# A nanobody on a greasy helical surface with charged edges

The site on this target poses a mixed chemical problem. Its centre is built from helices that show oily side chains, broken by small residues such as glycine that leave little to hold on to. Around that centre lie exposed backbone polar groups, several arginines and an acidic residue. A binder has to cover the oily part without leaving polar groups unsatisfied, and it has to meet the positive charge with something better than more positive charge.

The target is a PD-(D/E)XK nuclease domain-containing protein from Lachnospiraceae, possibly only one domain of it, and the binder is a nanobody. Everything reported here, from the structures to the gains, losses and ties, is a computed estimate; nothing has been measured at the bench.

Target sequence: MAEQFCQALFDGKAAEVESLLNLYLQMTVSVRDTFVRKSLKENFYHGILLGILSYKNDWRVSSNRESGEGFSDIVIEAGNAETGIVIEVKYTDEKKDLERDCRKALEQIRDKDYTQTLWKDGYKKMVQYGISFHLKQCCVMEEEMQRKRNREGALSSYNLL

Starting nanobody: QVQLVESGGGLVQPGGSLRLSCAASRSVSEFLIVGWYRQAPGKERESVASHNKMTGTDYADSVKGRFTISRDNAKNTVYLQMNSLKPEDTAVYYCTTFDLKRAEESWGQGTQVTVSS

Binder residues are counted straight along the chain, not by an antibody numbering scheme. Each variant is compared with the reference, meaning the best design so far, and only a variant predicted to be better replaces it.

## CDR3 over the first helix

The first mutation is F98L, in the middle of the binder's CDR3. With it, the nanobody is likely a better binder than the starting design. F98 lies against the target's Y24, T28 and I48; L98 gives up Y24 but keeps T28 and I48. Elsewhere, the binder's N52 now hydrogen-bonds to the backbone of G47, and E105 to the backbone of V31, while M54 loses its contact with G51. Perhaps a smaller oily side chain covers this spot well enough while the surrounding polar contacts form. F98L becomes the reference.

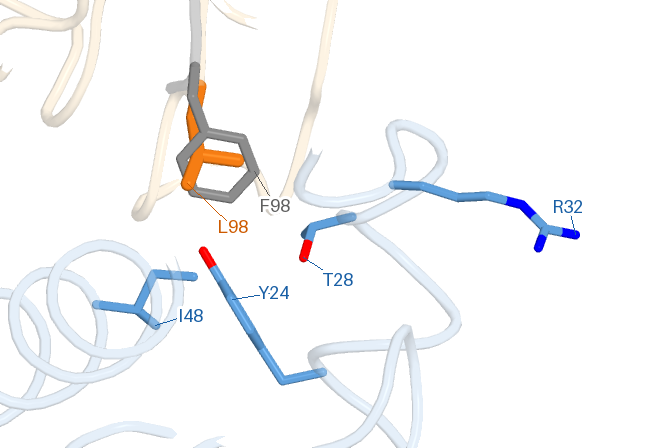
F98L in close-up, with the old side chain in gray, the new one in orange and target residues Y24, T28, R32 and I48 in blue. Only one of the repeated predictions is pictured each time, with dashes for its possible hydrogen bonds; only those that persist from model to model count as bonds in the text.

Next comes E105S, near the end of CDR3. Carrying it, the nanobody is probably no different a binder from the reference. E105 hydrogen-bonds to S30 and to the backbone of S30 and V31. S105 reaches the backbone of T28 instead, and the binder's Y37 and W107 both come to rest on R32. One polar arrangement replaces another, which may be why the prediction hardly moves. The reference keeps E105.

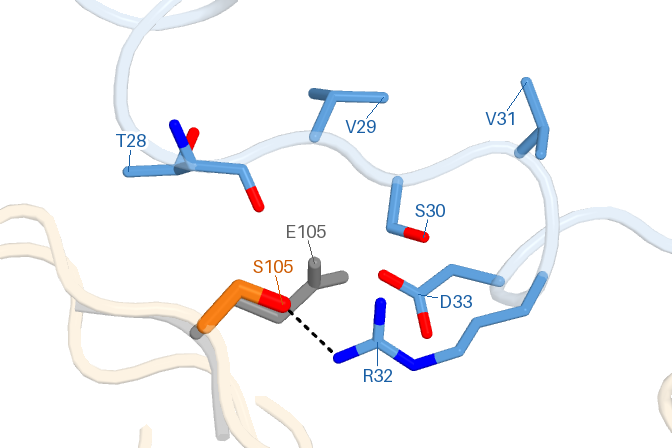
E105S in close-up, with target residues T28, V29, S30, V31, R32 and D33.

A103L enlarges a small side chain, also in CDR3. In terms of binding the target, it presumably makes the nanobody superior to the reference. A103 touches Y24 and M27; L103 covers both and adds M1 and T28. The binder's L32 also gains I48, although L98 loses it. The likely reason is simple: a larger nonpolar side chain buries more of an oily patch that alanine only partly covers. A103L joins F98L in the reference.

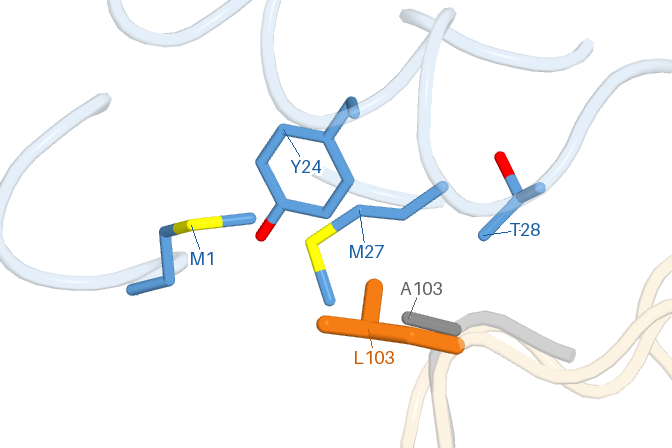
A103L in close-up, with target residues M1, Y24, M27 and T28.

## The CDR2 edge beside R65

T57A trims a side chain at the edge of CDR2. The resulting nanobody is likely on par with the reference. T57 offers R65 a hydrogen bond from its own backbone, not from its side chain. In the variant that bond is gone and A57 makes only marginal contact with R65. The binder's S47 also loses its hydrogen bond to the backbone of T34, and D58 its contact with F35. These losses would suggest a weaker binder, so the contacts do not explain the tie. T57 stays.

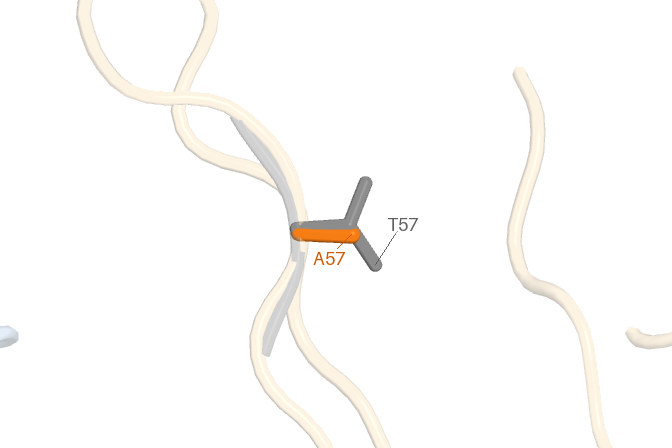
T57A in close-up; no target residue is close enough to be drawn.

## The tail of CDR3

E105L returns to position 105, now with an oily side chain. Carrying it, the nanobody is probably a much weaker binder than the reference. In the reference, E105 rests against V29 and S30 and hydrogen-bonds to S30 through both its side chain and its backbone. For L105 the prediction settles on no dependable placement, so its contacts cannot be read. Leucine's side chain cannot hydrogen-bond, which plausibly leaves this polar stretch of the target unsatisfied. E105 is retained.

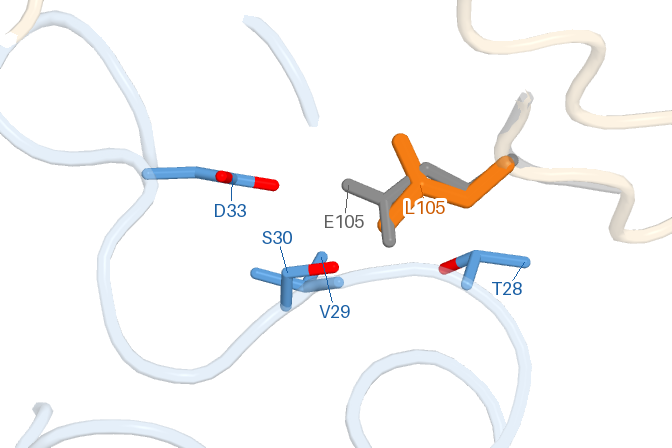
E105L in close-up, laid onto the earlier design's pose, with target residues T28, V29, S30 and D33.

One residue earlier, E104Q removes a negative charge but keeps a similar size. In terms of binding the target, it presumably leaves the nanobody on par with the reference. E104 only grazes T28, and Q104 has no lasting contact with the target at all. A side chain that does so little at the interface probably has little to lose. The reference is unchanged.

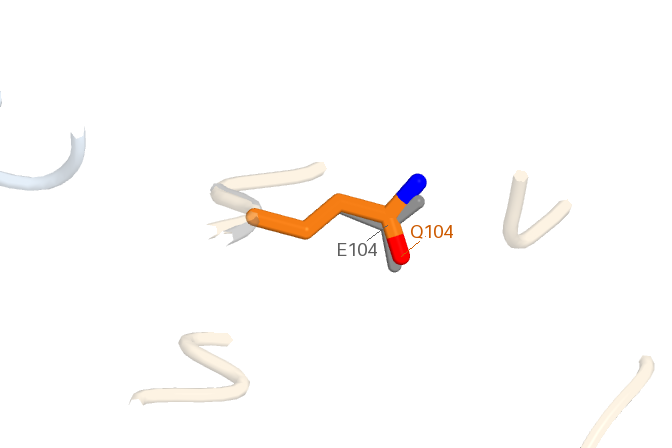
E104Q in close-up; no target residue is close enough to be drawn.

## CDR1 against the central helix

L32I, in CDR1, swaps one oily side chain for another of the same size but a different shape. The variant is likely a poorer binder than the reference. L32 lies against I48 and G51, while I32 keeps only G51. Away from the mutation, S47 loses its hydrogen bond to the backbone of T34, and the binder's A60 loses F35. As oiliness barely changes, the branching of isoleucine close to the backbone may be what fits less well. L32 stays.

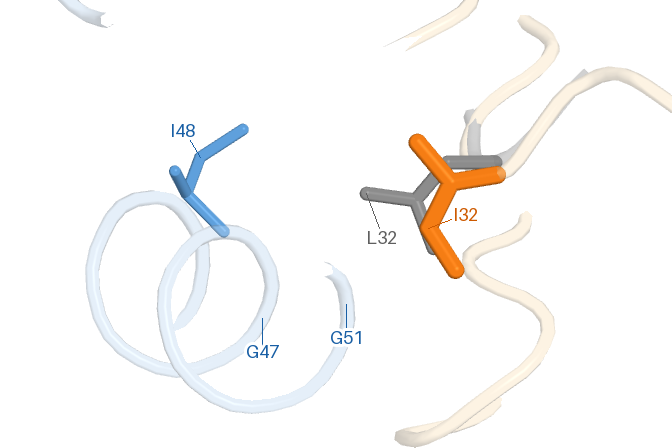
L32I in close-up, with target residues G47, I48 and G51.

## Position 105 on the new background

E105S is now tried again, this time with L103 as well as L98 in place. Carrying it, the nanobody is probably a stronger binder than the reference. The local exchange resembles the earlier one: E105 gives up V29 and S30, and S105 hydrogen-bonds to the backbone of T28. This time the binder's D58 also gains a hydrogen bond to N43. Against that, L32 loses I48, and D61 sits near E69, a like charge. A short polar side chain may suit this spot better once L103 covers its neighbours, but the contacts do not prove it. What the pair of trials does show is that a mutation's predicted value can depend on its background. The reference now carries F98L, A103L and E105S.

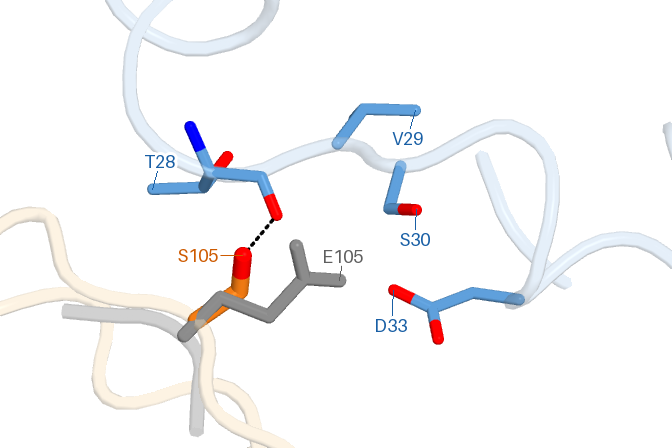
E105S in close-up on the later background, with target residues T28, V29, S30 and D33.

## The CDR2 face

D58Y replaces an acid in CDR2 with a large aromatic residue. In terms of binding the target, it presumably makes the nanobody far inferior to the reference. D58 forms a salt bridge with R65, hydrogen-bonds to N43 and lies against F35 and L40. Y58 has no reliably predicted placement. Tyrosine carries no negative charge to pair with R65, and it is much bulkier; either could contribute. D58 is kept.

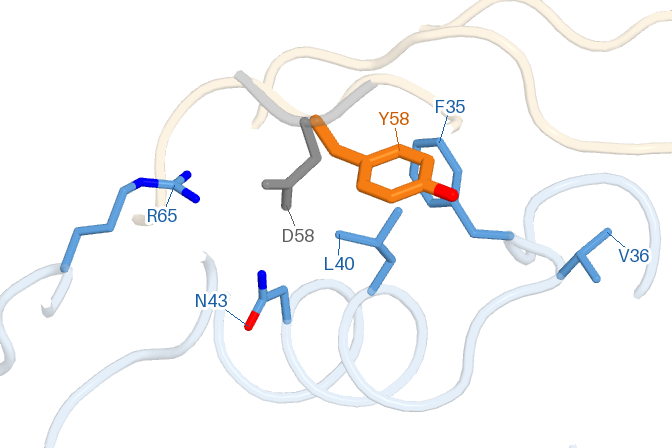
D58Y in close-up, laid onto the earlier design's pose, with target residues F35, V36, L40, N43 and R65.

N52F puts another aromatic ring into CDR2. The variant is likely a far poorer binder than the reference. N52 hydrogen-bonds to the backbone of G47 and rests against that glycine. With F52 the binding arrangement is no longer predicted with any certainty. Phenylalanine cannot make the hydrogen bond and needs far more room, a plausible double cost. N52 remains.

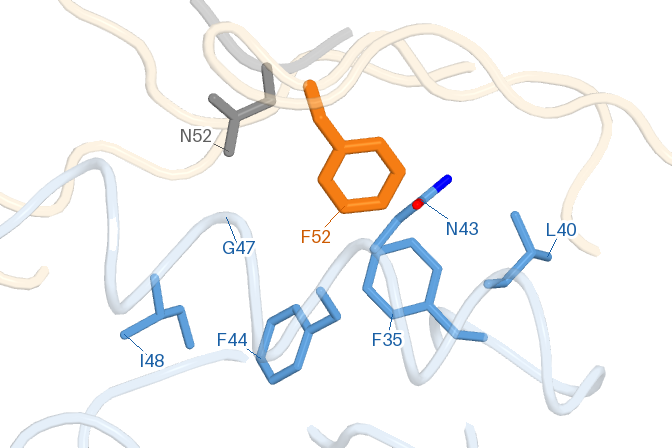
N52F in close-up, with target residues F35, L40, N43, F44, G47 and I48.

S50G strips a small CDR2 side chain away altogether. Carrying it, the nanobody is probably a weaker binder than the reference. S50 rests against F35, and G50 has no steady contact with the target. The binder's K64 also ends up near R37, positive beside positive. Losing a side chain that helps cover an aromatic residue is a reasonable explanation. S50 stays in the reference.

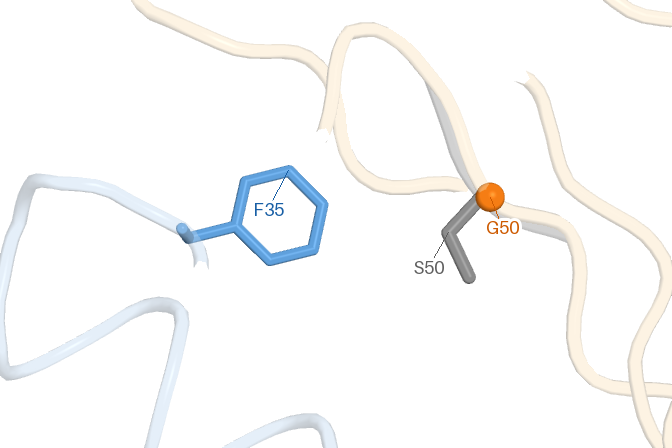
S50G in close-up, with target residue F35.

N52Y tests an aromatic ring that also has a hydroxyl group. In terms of binding the target, it presumably makes the nanobody far inferior to the reference. Y52 lies on N43 and F44 instead of G47, and the whole nanobody shifts on the target. T55 picks up N43 and L32 regains I48, but L32 loses G51, S47 loses F35 and M54 loses S54. Since F52 fares just as badly, a ring of this size seems unsuited here, with or without a polar group. N52 is retained.

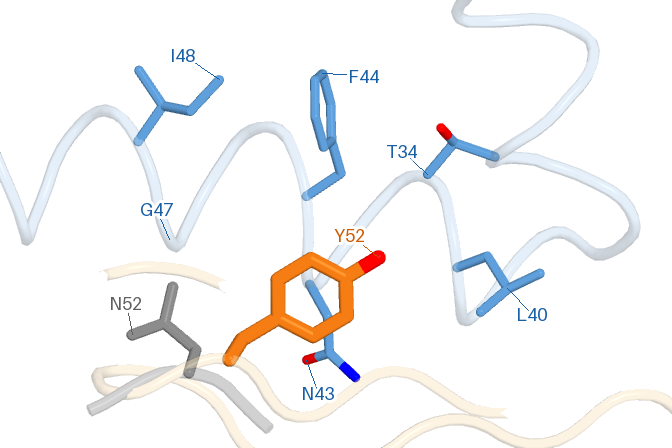
N52Y in close-up, with target residues T34, L40, N43, F44, G47 and I48.

## CDR1 and the CDR2 edge revisited

L32F enlarges the CDR1 side chain while keeping it oily. The variant is likely a far poorer binder than the reference. In the reference, L32 rests on G51; for F32 no trustworthy placement emerges. The aromatic ring is probably too bulky for the space that leucine fills. L32 stays.

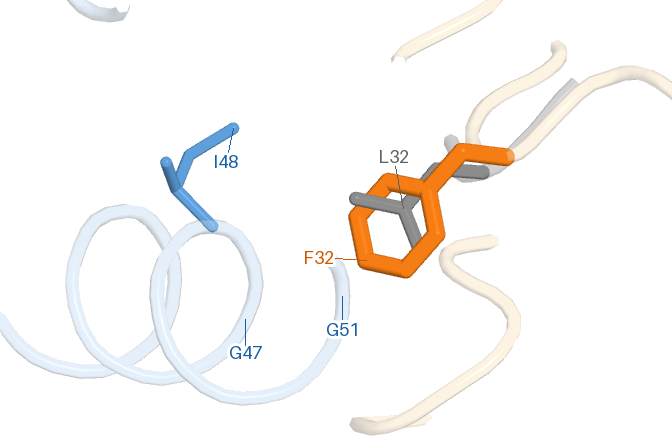
L32F in close-up, with target residues G47, I48 and G51.

T57D adds a negative charge near R65. Carrying it, the nanobody is probably no different a binder from the reference. The backbone hydrogen bond to R65 survives, but D58 loses its hydrogen bond to N43. D57 forms no salt bridge with R65 in the prediction, which may be why the extra charge brings no benefit. T57 remains.

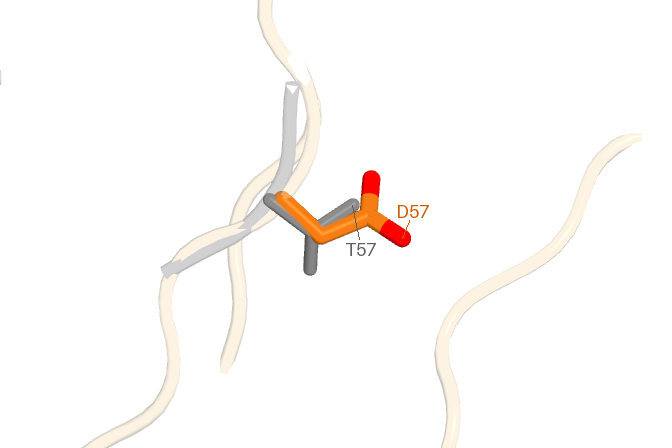
T57D in close-up; no target residue is close enough to be drawn.

L32P puts a rigid residue into CDR1. In terms of binding the target, it presumably makes the nanobody far inferior to the reference. The contact of L32 with G51 has no dependable counterpart in P32. Proline is nonpolar too, but its ring restricts the backbone, which may keep the loop from taking the shape it needs. The reference is left as it was.

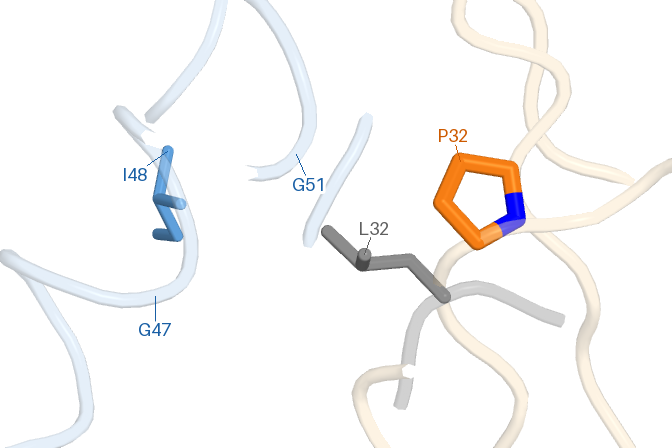
L32P in close-up, with target residues G47, I48 and G51.

## The assembled interface

The best design overall carries F98L, A103L and E105S, and it is predicted to be a far better binder than the starting nanobody.

Final nanobody: QVQLVESGGGLVQPGGSLRLSCAASRSVSEFLIVGWYRQAPGKERESVASHNKMTGTDYADSVKGRFTISRDNAKNTVYLQMNSLKPEDTAVYYCTTLDLKRLESSWGQGTQVTVSS

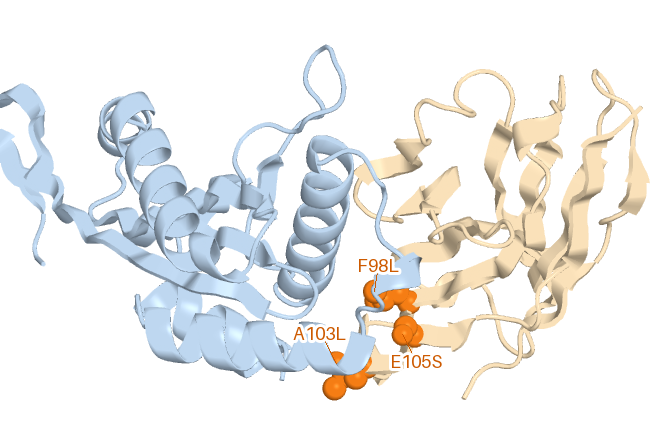
The whole final complex, with the target in pale blue, the binder in pale orange and the side chains that differ from the start as orange spheres.

## What this target wants from a binder

The predictions favor a CDR3 that meets the oily helices with medium-sized aliphatic side chains. Leucine at 98 covers T28 and I48, and leucine at 103 spreads over M1, Y24, M27 and T28. L100, never varied, lies against Y24, G51 and I52. Position 105 needs a polar side chain: serine is favored once both leucines are in place, glutamate is tolerable, and leucine is strongly disfavored.

In CDR1, position 32 favors leucine itself. Isoleucine, phenylalanine and proline are all predicted to be worse, so being nonpolar is not enough; shape appears to matter.

CDR2 supplies the polar and charged contacts. Asparagine at 52 suits the backbone of G47, and aromatic rings there are best avoided. Aspartate at 58 answers R65 and N43, and tyrosine is a poor substitute. Serine at 50 is worth keeping for its cover of F35. Positions 57 and 104 tolerate the changes tried, so they offer freedom rather than obvious gains.

More broadly, the predictions favor filling the oily patch where there is room, keeping polar side chains beside exposed backbone, and placing acids, not bases, near the arginines. They also favor retesting a neutral mutation after its surroundings change, as position 105 shows.